The target is an AAA+ ATPase domain-containing protein, or possibly one domain of it: MRSDKIVSMPGATQAPQQTTGVCEDHGQFSQKLTVIFGKEFRTTCPECQRIHAEEEKTRSQAHEAALAQLHMAQKLGAALIPKRFAGKTFAGYIADTAEQQKALKTCIRYAAEFKQIAAAGRCLLLLGKPGTGKTHLSVAVANEIMAKSSDTAVYRTIGSVLQAIRATYDHTSDQSESQILSSLISPSLLILDEIGVSKEKPSDFELTTLFAIINGRYEELRPTVIVSNLDAKALASAIGERCADRLREGGVIVIPFEWESQRGKEGF

The starting binder is a nanobody, numbered sequentially along its chain: EVQLVESGGGQVETGGSLRLSCQASGSTSSIGMTAWFRQRPGKEREFVATIWIGSGLTTYGSSVKGRFTISRDNAKSTVYLQMNSLKPEDTAVYYCYAVSKRSDSWGQGTQVTVSS

Structure prediction before any mutation:
């Protein structure tokens, strides 16, 4: 005697059926009923589904916006941009002349095309008279880049860099030399401001430190923005030929700032 | 205050090798960066190599990269410059340079001569 092990399983899966559901909030709706292995599966109110999908989309968009704001705040905290410049935008730059408009448009393009700029390691030099908006535009570039991508930016004056590095040679410093150098080499963009502010010949420590930073960034295709009151010829002397060569490679962009100071142009 | 004394210079044929030493004395615990510079005949002093003591970062002049290696022996307060594949253009006086929190120091220099 042998029992057969093949058992027919009627009703395992049936074609969907149309029926009528009732939603407490939206009334009657066309409902699909599917039976799988004797279990009934019913579609729910389509209006409730649409409302819940809209609510979930709104929550997801709000969550993504909150994360973006947090990431931007973290980048701004690390950027070291002075408070007096922290909110500078391209829209806030007053460009009354053709030369000012050209400088503004070049900086806007630099930030907008930063992916291609960084692929070439292309540096930006903002050179010329004080009070002409060089620092404003440099910070506007950094803020735009950070707002539109995962890229980071750091702002330092050369004097503050040298002082911070020398301070690490004190046993009481809470930062290491490695941390300071890494903070200058690793950002997607570095702004070095006040290059050549001293009228004296740069020290060998200044020149060696500049080369370590600029060359380290050059090797990693990380662009540097130089802000200086010097012209291009005087800048090469102030930073040394090694640094000047590194900045030129990749197609450096130089913007001259040769107009009168904007500091006295306050609104009515 | 920091004093620096270079040694290991001399004469060598093209393609040869030398190792320069820079011995530091005085307040050596505060030294954060050491570098080699050189002055070729009729030329201005030029950068050769740097070592940053804390980070270990090294940088090289383009004319010496791949041929020269800067290194440090912490126990001896000594920085070395290993010079390989030497060329007549490497003929120069080589100077050691060190930076501490409060001061910069230079050595007196050591002559390197590379003959054809």
């Amino acid at each position: 005697m042998r029992s057969d092990k093949i058992v027919s399983m009627p009703g395992a899966t049936q074609a969907p059926q149309q029926t009528t559901g009732v939603c407490e909030d939206h009334g009657q709706f066309s409902q699909k009923l599917t039976v799988i292995f004797g279990k009934e599966f019913r579609t729910t109110c389509p209006e409730c589904q649409r409302i819940h999908a809209e609510e979930e989309k709104t929550r997801s968009q709000a969550h993504e916006a909150a994360l973006a704001q947090l990431h931007m705040a973290q980048k701004l905290g690390a950027a070291l941009i002075p408070k007096r410049f922290a909110g500078k935008t391209f829209a806030g730059y007053i460009a009354d002349t053709a030369e000012q408009q050209k400088a503004l448009k070049t900086c806007i393009r630099y930030a907008a095309e930063f992916k291609q700029i960084a692929a070439a390691g292309r540096c930006l030099l903002l050179l010329g008279k004080p009070g002409t908006g060089k620092t404003h535009l440099s910070v506007a570039v950094a803020n735009e880049i950070m707002a539109k991508s995962s890229d980071t930016a750091v702002y330092r004056t050369i004097g503050s860099v040298l002082q911070a590095i020398r301070a690490t040679y004190d046993h009481t410093s809470d930062q290491s030399e490695s941390q300071i150098l890494s903070s200058l080499i690793s950002p997607s963009l570095l702004i070095l401001d006040e290059i050549g502010v001293s009228k004296e010949k740069p020290s060998d420590f200044e020149l060696t430190t500049l080369f370590a930073i600029i060359n380290g960034r050059y090797e990693e295709l990380r662009p540097t923005v130089i802000v200086s009151n010097l012209d291009a010829k005087a800048l090469a002397s102030a930073i040394g030929e090694r640094c000047a060569d590194r900045l030129r490679e990749g197609g450096v962009i130089v913007i001259p700032f040769e107009w009168e100071s904007q500091r006295g142009k306050e609104g009515f | 205050e920091v004093q620096l004394v270079e040694s290991g210079g001399g004469q060598v044929e093209t393609g040869g090798s030398l190792r320069l030493s820079c011995q530091a004395s005085g307040s050596t615990s505060s030294i954060g960066m050491t570098a080699w510079f050189r002055q070729r005949p009729g030329k201005e002093r030029e950068f050769v190599a740097t070592i940053w003591i804390g980070s270990g970062l090294t940088t090289y002049g383009s004319s010496v990269k791949g041929r020269f290696t800067i290194s440090r022996d912490n126990a001896k307060s000594t920085v070395y410059l290993q010079m390989n594949s030497l060329k007549p253009e490497d003929t120069a006086v080589y100077y050691c340079y060190a930076v501490s929190k409060r001061s910069d120091s230079w050595g007196q220099g050591t002559q390197v001569t590379v003959s054809s």

All structures and outcomes here are computed predictions, not experimental measurements.

## Round 1: S103D

With S103D, computed binding to the target was essentially unaltered. Ser103, in the binder's CDR3, only grazed the target's Arg166, and aspartate did the same. A negative charge near arginine can look attractive, but no salt bridge formed. The starting design remained the baseline.

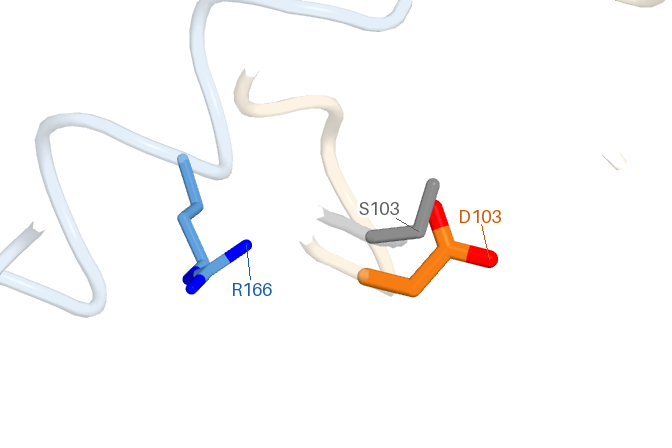
S103D beside Arg166, with the old side chain in gray, the new one in orange and the target's residue in blue. Only one of the repeated predictions is pictured each time, with dashes for its possible hydrogen bonds; the description keeps to bonds found in a majority of the models.

## Round 2: D104R

When D104R was introduced, predicted binding declined sharply. Asp104 in CDR3 had formed a salt bridge with the target's Arg166, and the variant could not be placed on the target with confidence. Reversing the charge probably turned attraction into repulsion, so the aspartate stayed.

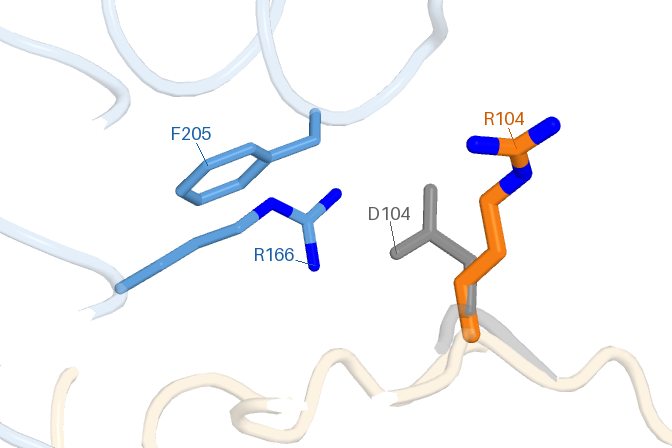
D104R laid onto the earlier design's pose, with the target's Arg166 and Phe205.

## Round 3: Y97H

Modelled binding with Y97H worsened. Tyr97 in CDR3 had rested against the target's Asp204 and Phe205 and hydrogen-bonded to the backbone of Phe205. The histidine variant had no reliable pose. Its smaller ring may have been unable to provide both the packing and the reach for that bond, and it was dropped.

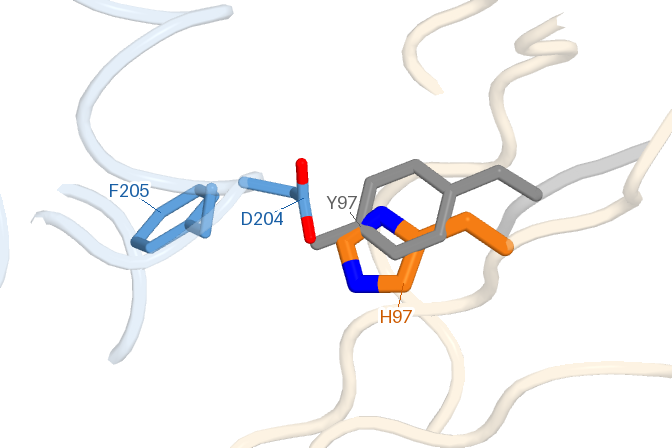
Y97H near the target's Asp204 and Phe205.

## Round 4: G54W

Upon G54W, the complex was predicted to form much more readily. Gly54 in CDR2 had offered only a backbone hydrogen bond to the target's Glu177. Tryptophan kept that bond and added packing against Tyr169, His171 and Glu177, while the binder's Met33 gained a backbone hydrogen bond to Tyr169.

The large ring probably paid off by covering a target loop that glycine could not reach. G54W joined the baseline.

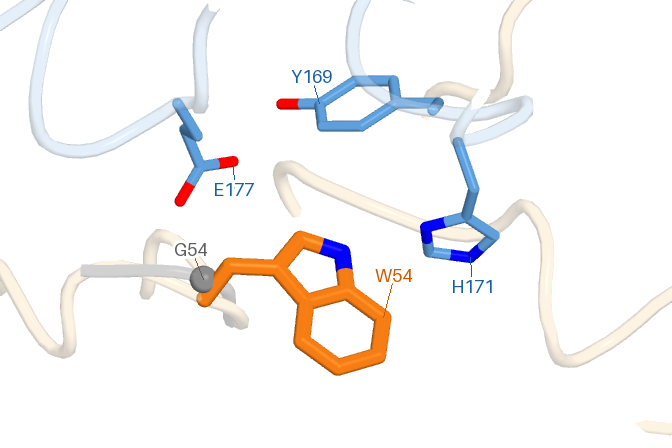
G54W with the target's Tyr169, His171 and Glu177.

## Round 5: Y97K

With Y97K in place, predicted recognition of the target deteriorated badly. No trustworthy pose emerged to replace the binder tyrosine's contacts with Asp204 and Phe205. Lysine could in principle pair with the target's aspartate, but a flexible, charged chain was apparently a poor substitute for a flat ring. Tyr97 was retained.

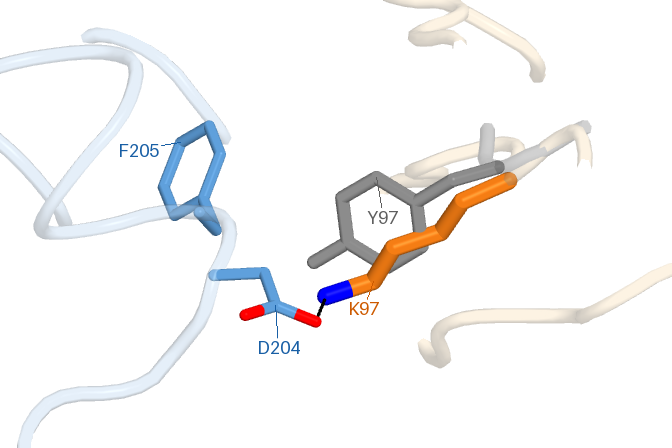
Y97K beside the target's Asp204 and Phe205.

## Round 6: T59M

T59M lowered predicted affinity substantially. Thr59 in CDR2 had sat against the target's Phe211 and Ala212, and methionine reached Thr208 as well. Elsewhere, the binder's Val99 gained contact with Tyr169, but its Met33 lost the hydrogen bond to that residue and its Trp52 lost Ile165 and Phe205.

The longer side chain seems to have shifted the fit, giving up more than it added. The baseline kept threonine.

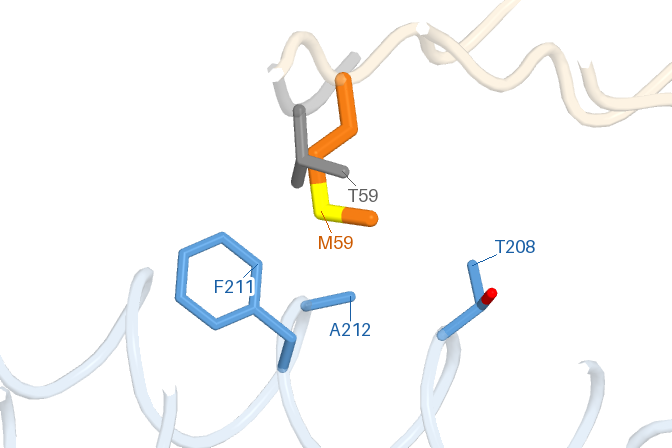
T59M with the target's Thr208, Phe211 and Ala212.

## Round 7: W52I

For W52I, computed binding was far weaker. Trp52 in CDR2 had spanned the target's Ile165, Glu177, Leu181, Phe205, Thr209 and Ala212, and with isoleucine the binder's placement became uncertain. Hydrophobicity alone was apparently not enough for this broad patch, which a branched side chain may cover less well than a ring. The mutation was discarded.

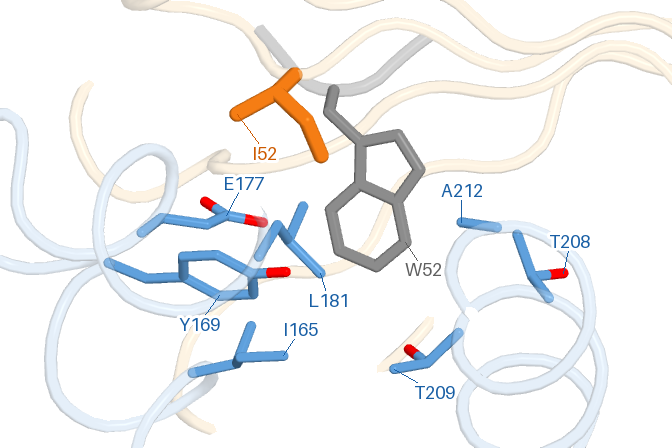
W52I among target residues including Ile165, Glu177, Leu181, Thr209 and Ala212.

## Round 8: S30V

When S30V entered the baseline sequence, predicted binding improved. Ser30 in CDR1 had only brushed the target's Tyr169, whereas valine nestled against Tyr169, Asp170 and His171. In CDR3, the binder's Val99 gained contact with Tyr169 and Ser103 gained a backbone hydrogen bond to Arg166.

A little more nonpolar bulk likely gave the target's loop a better surface to rest on. The baseline now carried S30V/G54W.

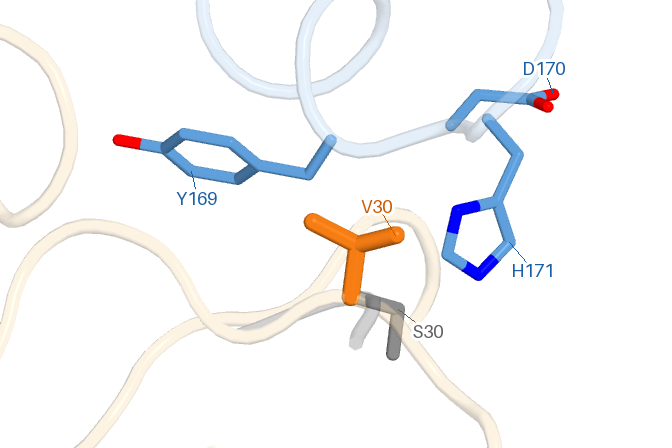
S30V beside the target's Tyr169, Asp170 and His171.

## Round 9: S103D

Modelled binding with S103D held about level on this baseline too. The binder's Ser103 now had a backbone hydrogen bond to the target's Arg166, which aspartate reduced to a glancing contact. That bond therefore seemed to matter little, and the added charge again brought no clear benefit. Serine stayed.

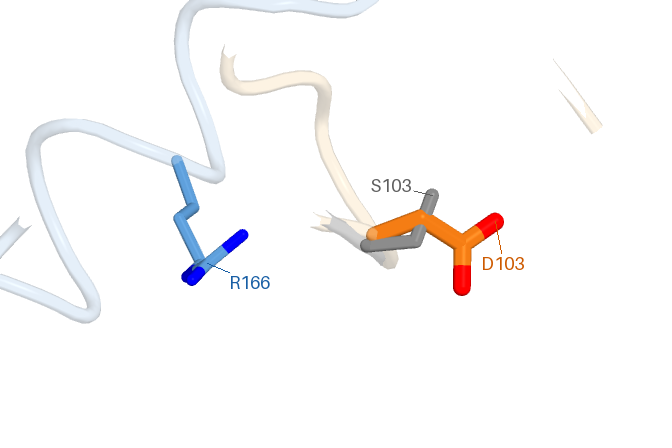
S103D next to the target's Arg166.

## Round 10: I53H

Upon I53H, the modelled complex formed far less readily. Both isoleucine and histidine at this CDR2 position made only marginal contact with the target's Glu177, so the local contacts did not explain the drop.

The losses appeared elsewhere: the binder's Met33 gave up its hydrogen bond to Tyr169, Trp52 its contact with Ile165, and Val99 its contact with Arg166. Ile53 may help shape the binding surface from behind, and it was kept.

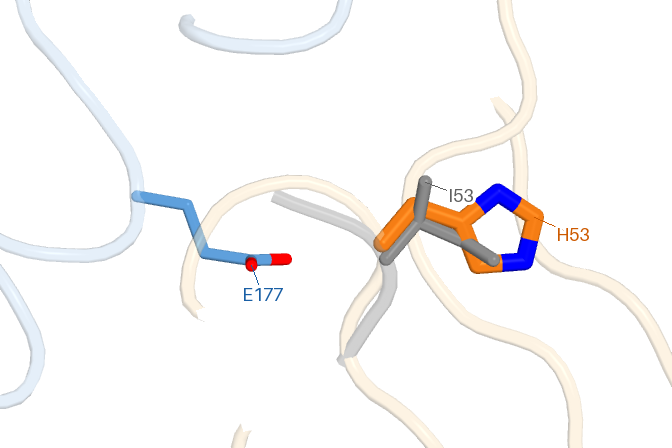
I53H near the target's Glu177.

## Round 11: V99P

With V99P, recognition of the target was predicted to deteriorate greatly. Val99 in CDR3 had touched the target's Arg166, Tyr169 and Phe205, and proline kept only the last two. The binder's Ser55 also lost a hydrogen bond to Glu177, and its Lys101 lost contact with Tyr169.

Two framework residues made gains, Phe47 against Phe211 and Lys65 in a salt bridge with Glu219, but these did not compensate. Proline's constrained backbone may have distorted the loop, and the baseline was unchanged.

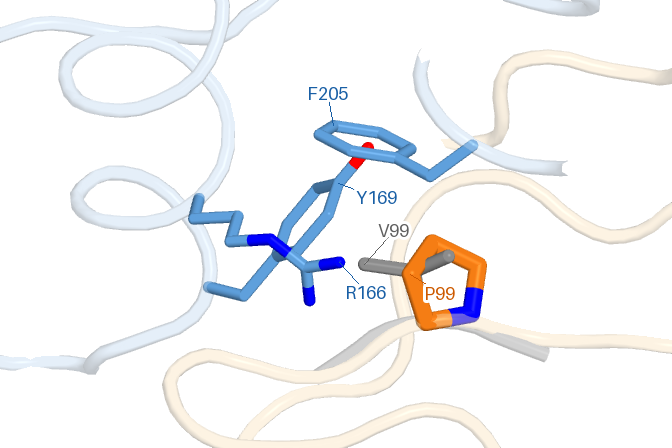
V99P with the target's Arg166, Tyr169 and Phe205.

## Round 12: Y97L

Y97L cut predicted affinity steeply and left no dependable pose. Leucine kept some hydrophobic bulk at this binder position, but had neither tyrosine's ring nor its hydroxyl. Together with histidine and lysine, it suggested that the target's Asp204 and Phe205 favor aromatic packing combined with a well-placed hydrogen bond. Tyr97 stayed again.

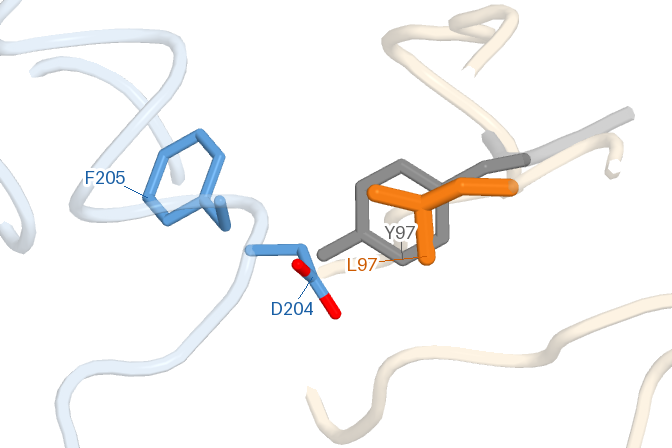
Y97L near the target's Asp204 and Phe205.

## Round 13: W52F

Computed binding with W52F was tighter. At this CDR2 position, phenylalanine kept tryptophan's contacts with the target's Glu177, Leu181, Thr209 and Ala212, while giving up Ile165 and Phe205.

The contacts alone did not account for the gain. Set beside the isoleucine result, it suggested that the site prefers an aromatic side chain and accommodates the smaller ring more comfortably. The baseline became S30V/W52F/G54W.

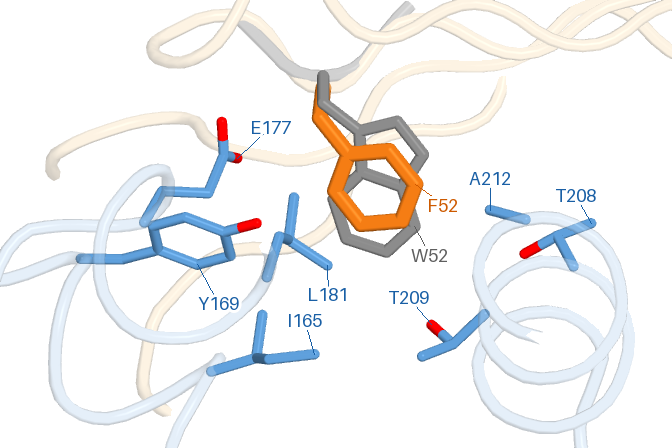
W52F among target residues including Ile165, Glu177, Leu181, Thr209 and Ala212.

## Round 14: T59G

When T59G was introduced, predicted binding held roughly steady. Glycine lost threonine's packing against the target's Phe211 and Ala212, retaining only a faint touch on Phe211. Other binder residues may have made up the difference, since Phe47 met Phe211 and Leu57 met Ile185 and Ala212.

Given the methionine result, position 59 seemed to tolerate shrinking better than growing. With no clear gain, threonine remained.

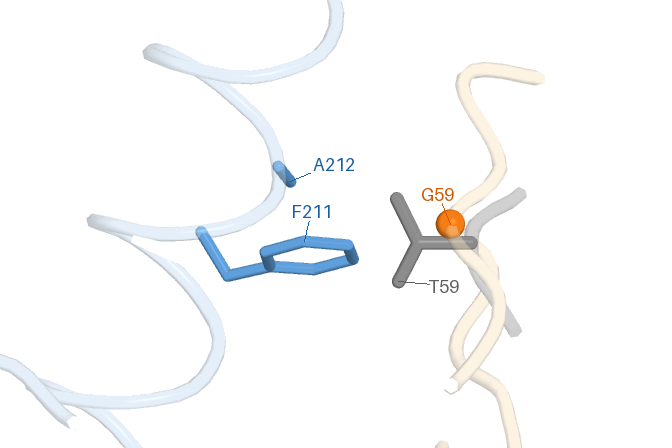
T59G beside the target's Phe211 and Ala212.

## Round 15: S55L

Predicted binding with S55L worsened considerably. Ser55 in CDR2 had hydrogen-bonded to the target's Glu177 through both backbone and side chain, while leaning on Ser178. Leucine kept only the Ser178 contact, and a new backbone hydrogen bond from the binder's Ile53 to Glu177 did not rescue it. The glutamate likely needed the small polar partner, so serine was kept.

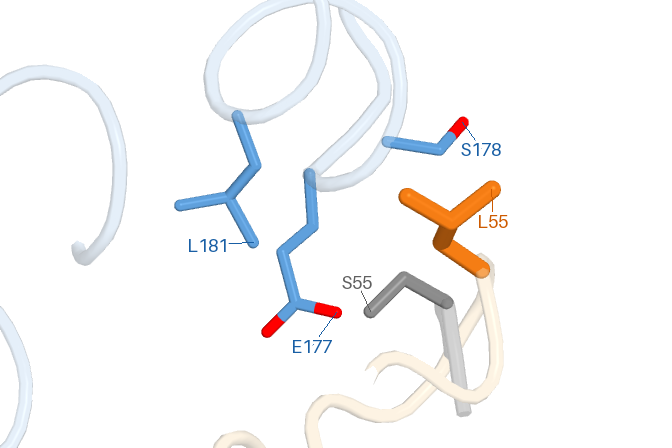
S55L with the target's Glu177, Ser178 and Leu181.

## Round 16: V99A

Upon V99A, the complex was expected to form less readily. Alanine in CDR3 still reached the target's Phe205 but lost Arg166 and Tyr169. The binder's Val30 also came away from Tyr169, Asp170 and His171.

New contacts appeared, with the binder's Ser29 and Trp54 engaging His171 and its Phe47 meeting Phe211. Even so, alanine was probably too small to support the packing around Tyr169, and it was not adopted.

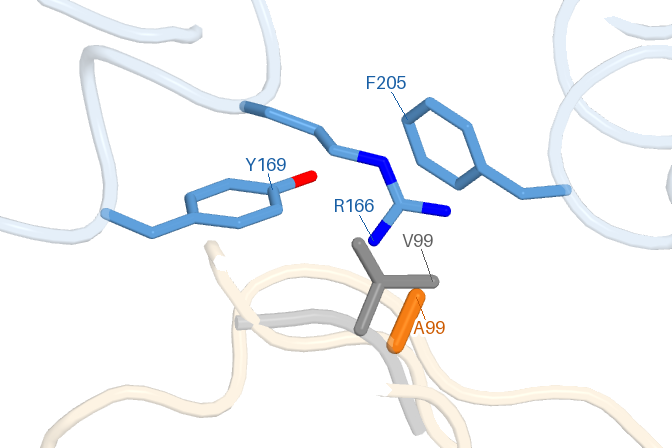
V99A near the target's Arg166, Tyr169 and Phe205.

## Round 17: V99L

With V99L, predicted recognition deteriorated severely, and the binder could no longer be confidently positioned. Leucine is just one carbon larger than valine, but it branches farther from the backbone. Taken with proline and alanine, this suggested that the space among the target's Arg166, Tyr169 and Phe205 closely matches valine's size and shape. Val99 stayed.

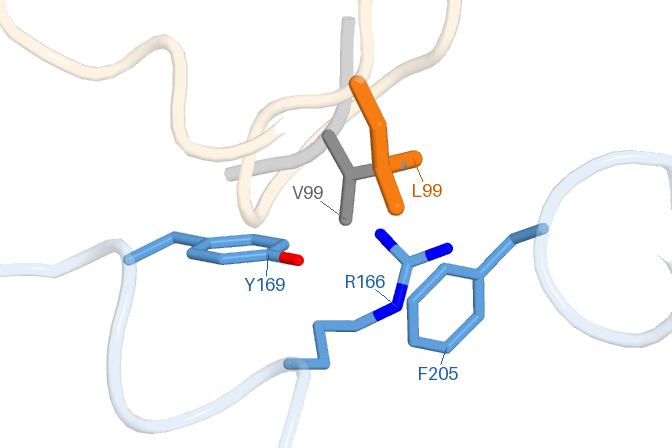
V99L with the target's Arg166, Tyr169 and Phe205.

## The final design and what the target favors

The best design overall was S30V/W52F/G54W, with a confidently modelled interface and far better predicted binding than the start: EVQLVESGGGQVETGGSLRLSCQASGSTSVIGMTAWFRQRPGKEREFVATIFIWSGLTTYGSSVKGRFTISRDNAKSTVYLQMNSLKPEDTAVYYCYAVSKRSDSWGQGTQVTVSS

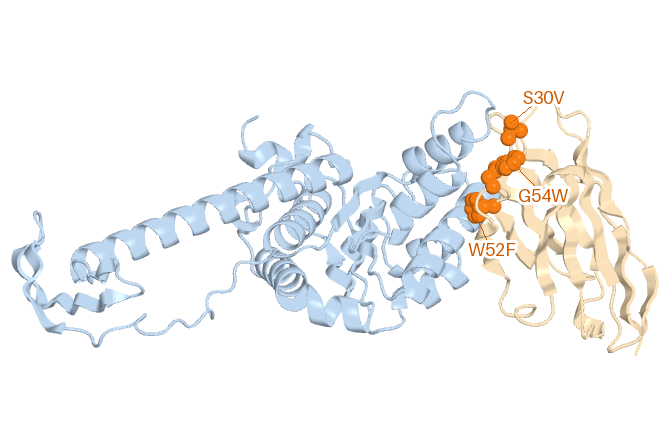
The whole final complex, with the target in pale blue, the binder in pale orange and the side chains changed from the start as orange spheres.

The predictions favored adding nonpolar surface against the target's loop from Tyr169 to His171, through valine at binder position 30 and tryptophan at 54. On the helical patch around Leu181, Thr209 and Ala212, they favored an aromatic residue at position 52, with phenylalanine ahead of tryptophan.

They also favored preserving four binder residues: Tyr97 for packing and a hydrogen bond at Phe205, Val99 for its compact fit, Asp104 for its salt bridge with Arg166, and Ser55 for its hydrogen bonds to Glu177. The binder's Met33, Phe37, Lys101 and Trp106 contributed contacts too, but were never varied.

Position 103 accepted serine or aspartate, and position 59 threonine or glycine. The changes to avoid, by these predictions, were a positive charge at 104, a long side chain at 59, leucine at 55, isoleucine at 52, histidine at 53, and the tested replacements for Tyr97 and Val99. Extra bulk helped beside the target's loop, while elsewhere the models favored a close match in shape and polarity.